# A nanobody against a nucleoside deaminase

The target is a nucleoside deaminase from Gammaproteobacteria, possibly a single domain of it. The structures and binding effects described here all come from computation, and none was measured.

Target sequence: PARRPFGAVLVRNDEIVAESVNTFHLSGDPTAHAELNAVRDLAARLGSAVLRECVIYASGQPCPMCLSALYLTGVREVFFANSN

Starting nanobody: QVQLVESGGGLVQAGGSLRLSCAASRSTFVIITMGWYRQAPGKQRELVADIFGLSTTDYADSVKGRFTIARDNAKNTAYLQMNSLKPEDTAVYYCNAEIARRGFEELWGQGTQVTVSS

Here is the predicted structure of the unmutated complex.
């Protein structure tokens, strides 16, 4: 059965401002989760303060590492889908 | 109220093409995911293709290489280009969207029939 890569989007002011997927299979980095990748991407492009204005939407429940990163960076809310 | 408006279905010969469209009727919020599921008689509804965010696509194995999903964010519309159609692609195709209203809110279209004759 088909399934999508694990993904995450950061939304600010009703716009998607960053998105990413899990990239462990490309880089060999086991921490390259979608949520962390998206946070790092946005921080690099627009500065980390912008994250405090963002809500993140993930395709599944974030792991403890990703939740800690979201807390540390001040992302306002975390939502996730229960994908099959 | 946000509604999904589907179009593009119909009858086509095997080997042919169709393009499905799904437009959100009103967009004061962010559409996180758009895509299509299909259901043939006597079968469970299955994912055909979707796009998460602006660019992250997923396809059922049975349609990879033949179907392409794309999103026009300015029009809040997704398109499913269906090429090299086979009789087994015959089904009702349902547009699905997840929107950022109060967390994830899921919307479904009413479905469009696609019939592929041999």
């Amino acid at each position: 059965p088909a399934r999508r890569p694990f993904g995450a989007v950061l939304v600010r002011n009703d716009e998607i401002v960053a998105e990413s997927v899990n990239t462990f299979h490309l880089s060999g980095d086991p921490t390259a989760h979608a949520e962390l990748n998206a946070v790092r991407d946005l921080a690099a492009r627009l500065g980390s303060a912008v994250l405090r204005e963002c809500v993140i939407y993930a395709s599944g429940q974030p792991c403890p590492m990703c939740l800690s990163a979201l807390y540390l960076t001040g992302v306002r809310e975390v939502f996730f889908a229960n994908s099959n | 109220q946000v509604q999904l408006v589907e179009s593009g279905g119909g009858l086509v010969q095997a080997g042919g093409s169709l393009r499905l469209s799904c437009a959100a009727s009103r967009s004061t919020f962010v559409i996180i995911t758009m895509g299509w599921y299909r259901q043939a008689p006597g079968k469970q509804r299955e994912l055909v293709a979707d796009i998460f965010g602006l660019s992250t696509t997923d396809y059922a194995d049975s349609v990879k290489g033949r179907f392409t999903i794309a999103r026009d964010n300015a029009k809040n519309t997704a398109y499913l280009q269906m090429n090299s159609l086979k009789p087994e692609d015959t089904a009702v195709y349902y547009c699905n969207a997840e929107i950022a209203r109060r967390g994830f809110e899921e919307l479904w279209g009413q479905g469009t029939q696609v019939t592929v004759s041999s």

Residues are numbered sequentially along each chain, without an antibody numbering scheme. Those labelled "target" belong to the deaminase, and all others to the nanobody.

The starting design, which is the first lead, binds in the model through all three CDR loops. CDR1 rests on target V9, V11 and I16. CDR2 covers target G7 to V9 and hydrogen bonds to target E19 through L54 and S55. CDR3 reaches target R4, Y57 and F79 to A81.

## The three loops and the target's strands

What does V30Y do to a CDR1 valine that sits against target V11, D14 and I16? Predicted binding is much weaker. No reliable pose emerges, perhaps because the site cannot accommodate an aromatic ring.

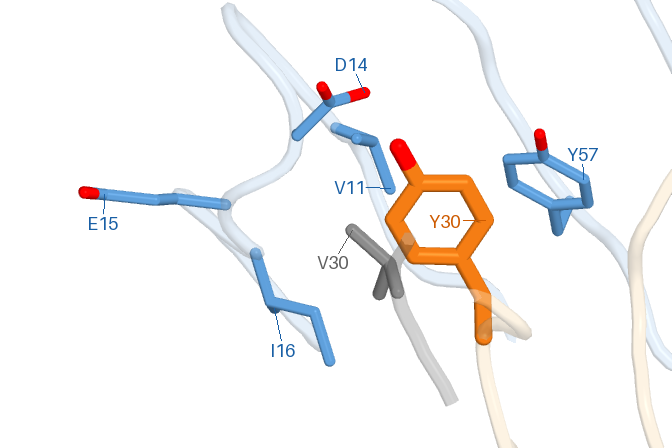
V30Y is shown beside target V11, D14 and I16, with the old side chain gray, the new one orange and target residues blue. Dashes in these pictures mark polar contacts in a single prediction; the text follows the consensus of the predictions, so the two can differ.

How does E98H fare, given that E98 in CDR3 forms a salt bridge with target R4? This design is a better predicted binder and becomes the current lead. H98 makes no lasting target contact, so its contacts do not explain the gain, but the salt bridge appears dispensable.

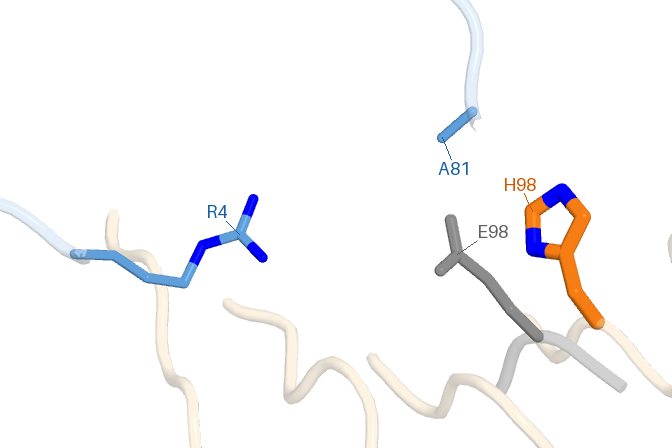
E98H is shown with target R4 and A81.

F52 in CDR2 lies across target G7, A8, V9, A58 and S59, so what follows from adding a hydroxyl with F52Y? Predicted binding is about the same, and the mutation is not kept. Y52 retains only target G7, and S55 loses a hydrogen bond to target E19. Why these losses cost so little is unclear.

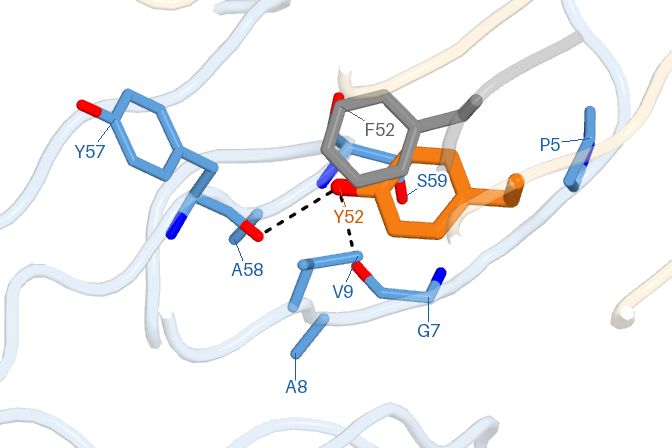
F52Y is shown with target G7 to V9 and Y57 to S59.

What happens with G53F, where the glycine only grazes target V9 and E19? The mutation is predicted to be very harmful. The complex has no dependable pose, suggesting that this turn needs glycine's small size or backbone freedom.

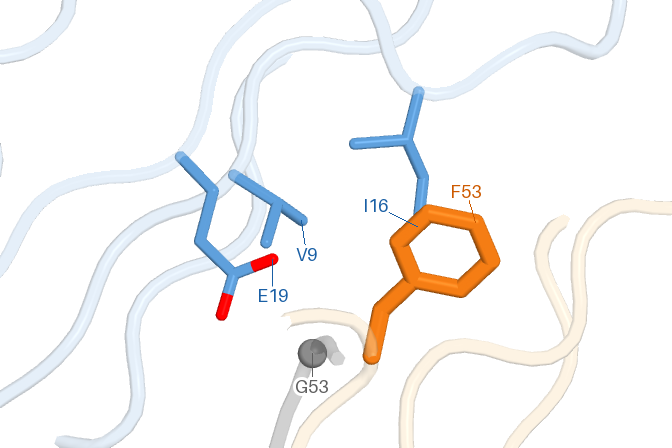
G53F, laid onto the earlier design's pose, is shown with target V9, I16 and E19.

## Around target R4, Y57 and F79

In the current lead, D58 lies against target R4 and forms a salt bridge with it, so how does D58G do? Predicted binding is stronger, and this design takes the lead. G58 hardly meets the arginine, while D50 now packs against it. Removing the side chain may let target R4 settle in a more favorable place.

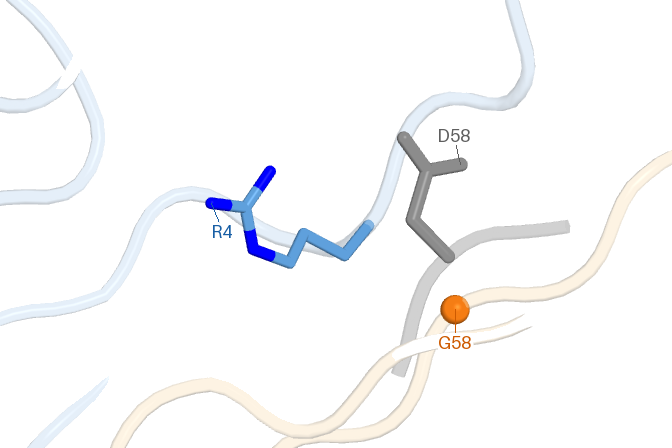
D58G is shown with target R4.

What is the effect of I32L, which rearranges a CDR1 side chain resting on target Y57? The design is a much poorer predicted binder. L32 still touches that tyrosine, so the contacts offer no explanation. Leucine's different branching may fit poorly in this particular pose.

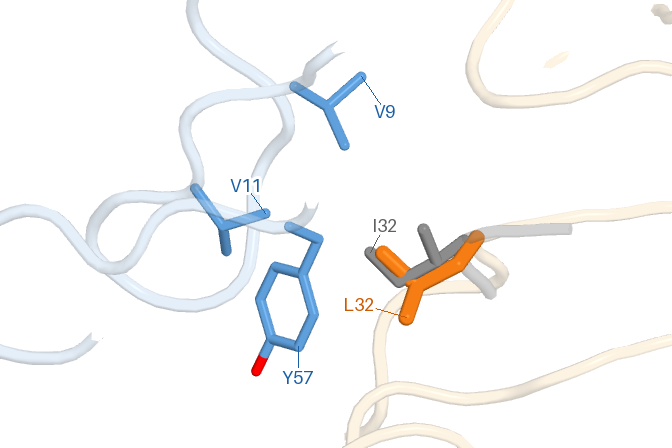
I32L is shown with target V9, V11 and Y57.

What does F52V do to a ring that now touches target R4, G7 to V9, A58 and S59? Predicted binding is weaker. The pose shifts, leaving V52 only brushing target V9 and E19. E106 gains a salt bridge with target R3, but D50 loses target R4 and T56 loses target V21. Valine alone probably cannot fill the space the ring leaves.

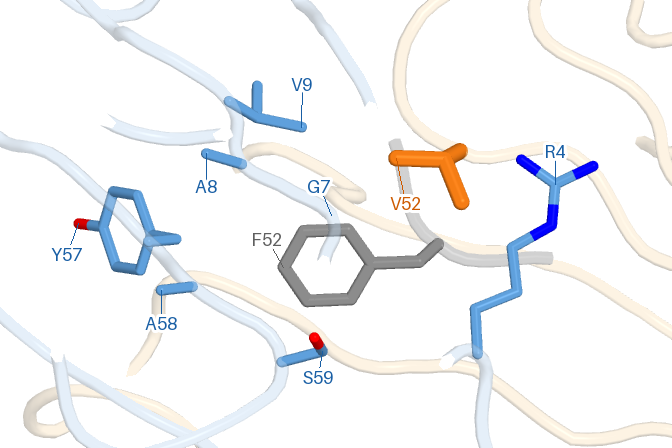
F52V is shown with target R4, G7 to V9 and Y57 to S59.

G103 in CDR3 makes glancing contact with target Y57 and F79, so what comes of G103D? It is predicted to be very harmful. D103 lies against target F79, where an aromatic surface likely offers little compensation for stripping water from a carboxylate. The loop may also need glycine's flexibility.

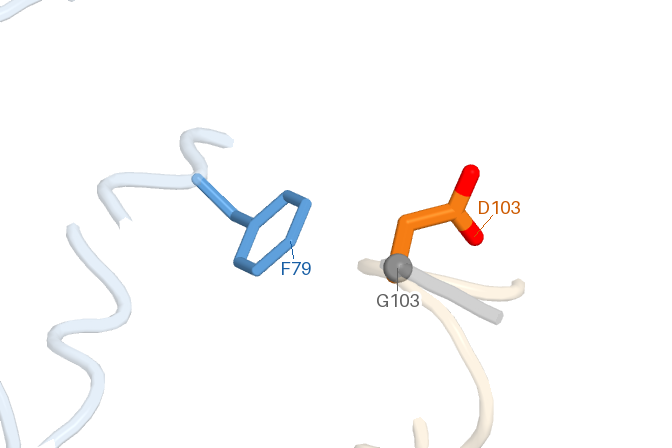
G103D is shown with target F79.

How does V30A fare, shortening the valine that meets target V11, D14 and I16? The design is a poorer predicted binder. A30 reaches only target V11, and F104 loses target F79. Together with the tyrosine result, this suggests a site suited to a medium-sized nonpolar residue.

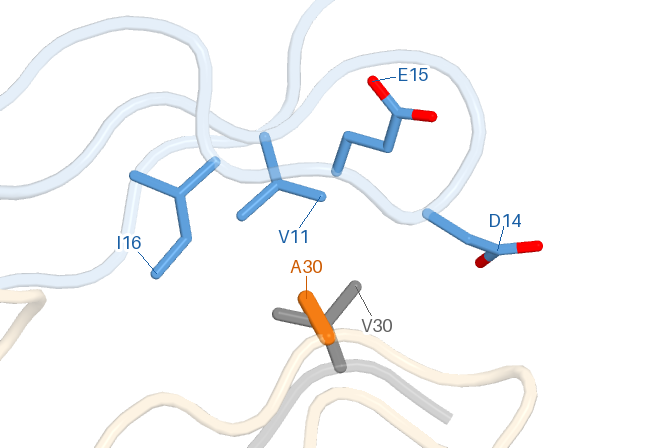
V30A is shown with target V11 and D14 to I16.

What does G58E do at a position that scarcely touches target R4? Predicted binding is weaker. E58 packs against target R4 and P5 and hydrogen bonds to the backbone of target R4, while F52 loses that arginine. Both acidic residues trail glycine here, possibly because they hold the arginine in a less useful position.

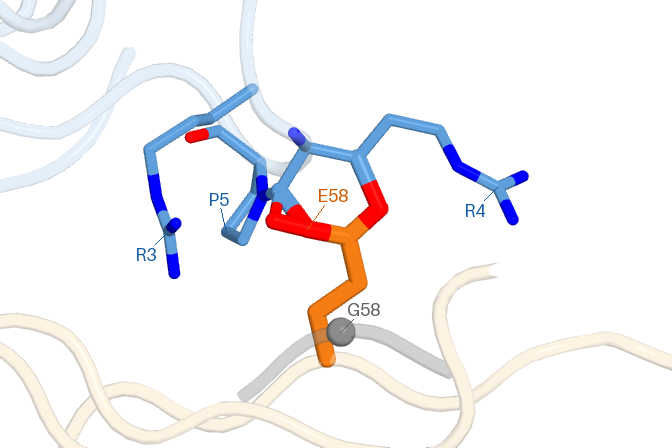
G58E is shown with target R3, R4 and P5.

What results from combining V30I, Y59I and G103D? Beforehand, V30 sits on target V11, D14 and I16, Y59 brushes target A2, and G103 brushes target Y57 and F79. This design is a much poorer predicted binder. I30 adds target E15, I59 grazes target A2 and R3, and D103 holds no steady contact. G103D alone could account for the loss, so the other two mutations cannot be judged.

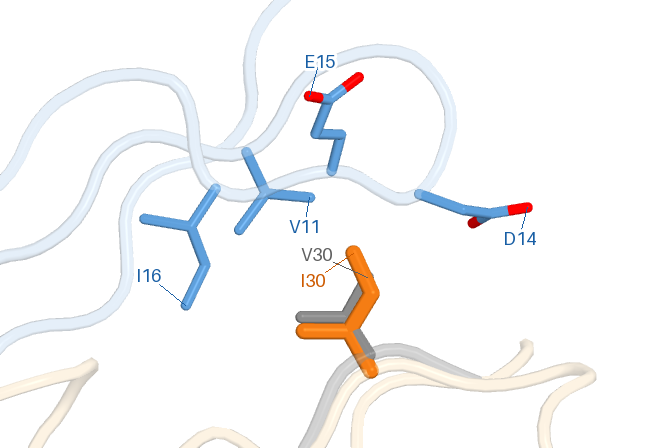
V30I is shown with target V11 and D14 to I16.

## CDR2 and CDR3 across the target's face

How do I32L, F52V and F104A work together? In the current lead, I32 touches target Y57, F52 covers target R4, G7 to V9, A58 and S59, and F104 meets target Y57 and F79 to A81. Predicted binding is stronger, and all three are carried forward in the new lead.

The pose shifts. L32 meets target V9 and Y57, V52 meets target F6, E19 and V21, and A104 meets target F6 and A81. T33 and H98 also gain target F6, and L47 gains target R4. Removing two rings may make room for the target's own phenylalanine. I32L and F52V were each predicted to be harmful alone, and F104A is not tested separately, so the credit belongs to the combination.

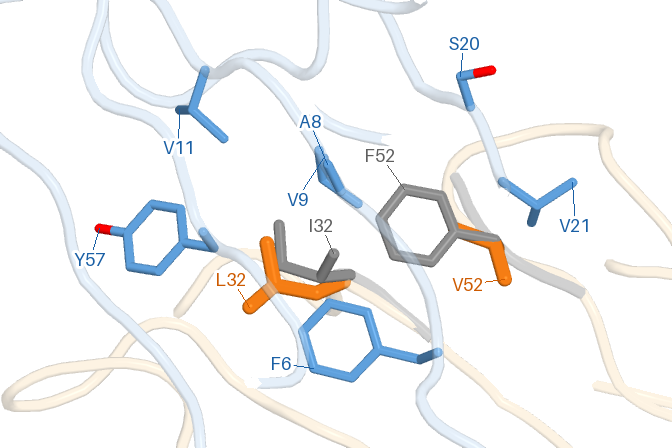
F52V and I32L are shown with target F6, V9, V21 and Y57, with the old binder laid onto the new pose.

What about G53P, now that the glycine lightly touches target V9, I16 and E19? Predicted binding is far weaker. No trustworthy pose is found. Proline restricts the backbone and removes its amide hydrogen, which may distort the turn that presents L54 and S55 to target E19.

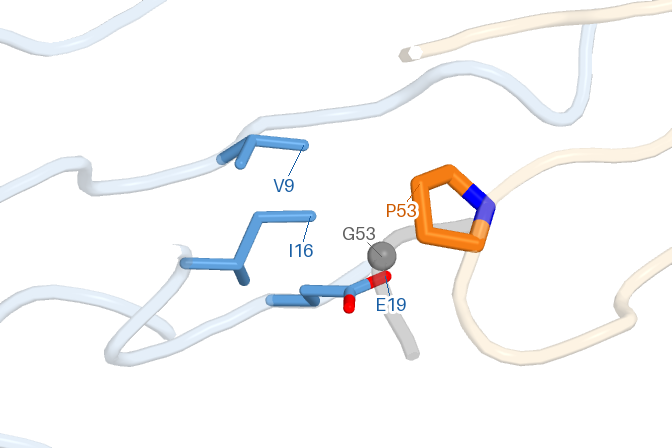
G53P is shown with target V9, I16 and E19.

With H98 now resting on target F6, what does the reversion H98E do? It is predicted to be very harmful. E98 has no stable target contact, so the original salt bridge does not return. A carboxylate is probably a poor substitute for a ring beside phenylalanine.

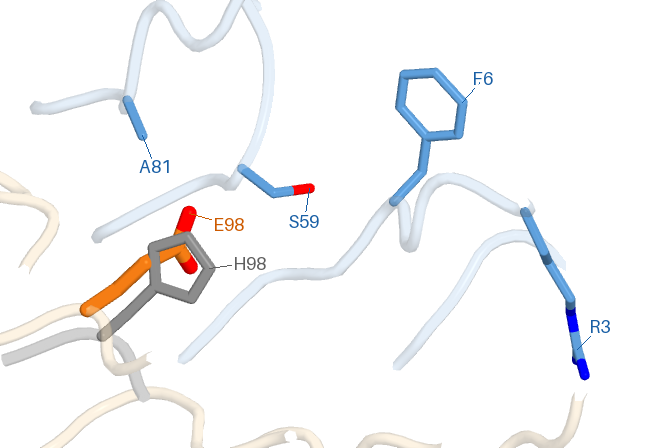
H98E is shown with target R3, F6 and A81.

A104 touches target F6 and A81, so how does A104Y fare? The design is a much poorer predicted binder. Y104 keeps both partners, adds target Y57 and F80, and hydrogen bonds to the backbone of target A81, while its own backbone bonds to target N84. These added contacts do not explain the loss, though the ring may crowd target F6.

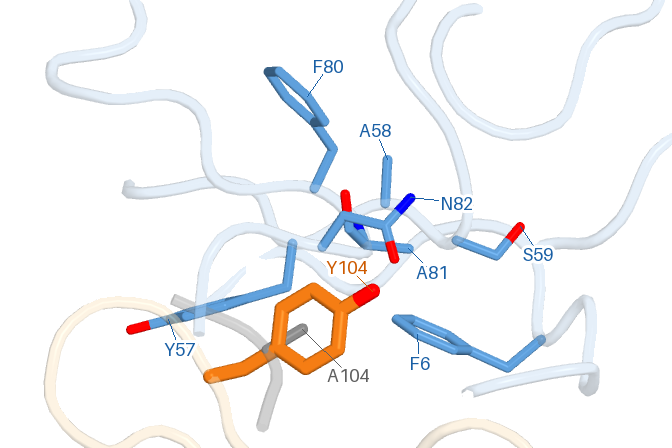
A104Y is shown with target F6, Y57, F80 and A81.

What happens when H98K replaces the histidine against target F6 with a lysine? Predicted binding is much weaker. K98 finds no consistent partner, and V52 loses target E19. Since both charges do badly, histidine's compact, largely neutral ring is likely what suits this position.

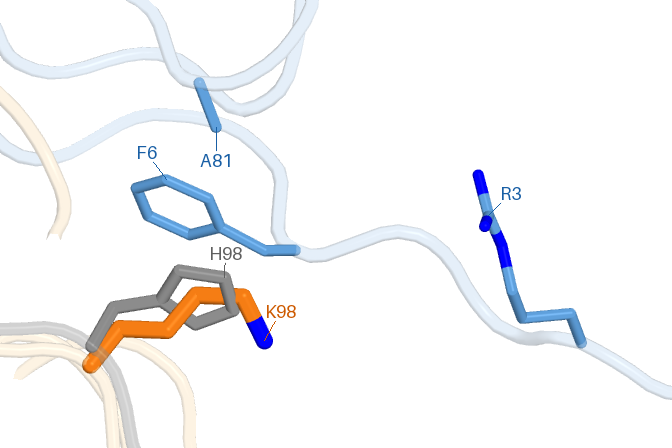
H98K is shown with target R3, F6 and A81.

What do V52I, G53P and G103S do together? V52 lies on target F6, E19 and V21, G53 skims target V9, I16 and E19, and G103 skims target Y57 and F79. The combination is predicted to be very harmful. No convincing pose forms, as with G53P alone, so the proline may be responsible and the other two mutations remain unresolved.

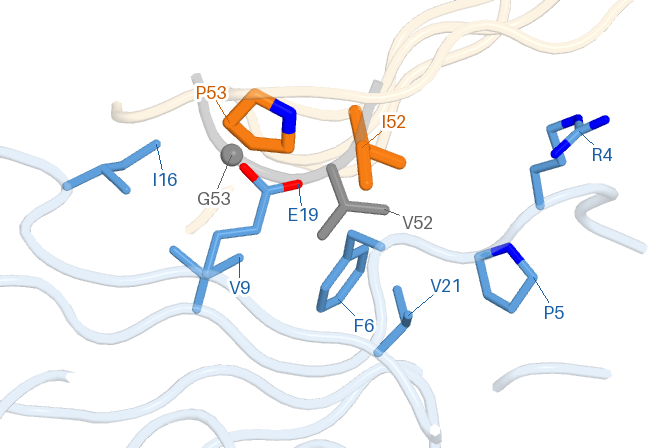
V52I and G53P are shown with target F6, V9, I16, E19 and V21.

## What the target wants from a binder

The best design overall carries I32L, F52V, D58G, E98H and F104A. It is a much better predicted binder than the start, although its modelled interface is only moderately confident.

Final nanobody: QVQLVESGGGLVQAGGSLRLSCAASRSTFVILTMGWYRQAPGKQRELVADIVGLSTTGYADSVKGRFTIARDNAKNTAYLQMNSLKPEDTAVYYCNAHIARRGAEELWGQGTQVTVSS

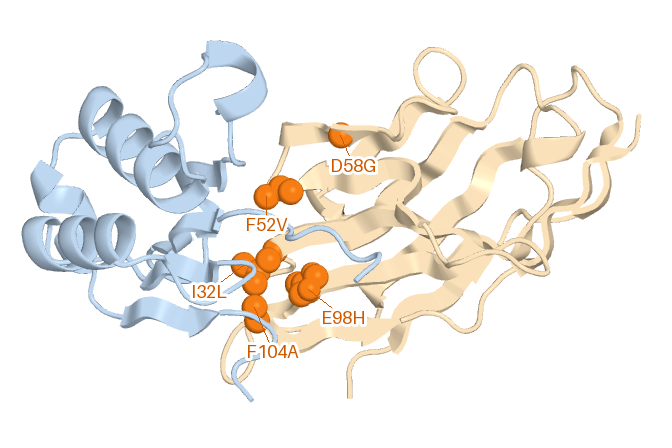
The final complex shows the target in pale blue and the nanobody in pale orange, with side chains that differ from the start as orange spheres.

The predictions favor surrounding target F6 with compact side chains: T33, V52, H98 and A104. They favor the smaller residues at 52 and 104, and leucine at 32, as a set. Nonpolar contacts extend the interface, with V30 on target V11 and I16, L54 on target I16, L32 on target V9 and Y57, and A100 on target Y57.

In the final model, the L54 backbone, S55 and T56 hydrogen bond to target E19. At the target's arginines, L47 lies against R4 and E106 pairs with R3.

The predictions also favor glycine at 53, 58 and 103. They argue against tyrosine or alanine at 30, bulk or rigidity at 53, acids at 58 and 103, glutamate or lysine at 98, and tyrosine at 104 in the final pose. Against this target, predicted binding seems to depend more on how neighboring side chains fit together than on adding contacts or salt bridges.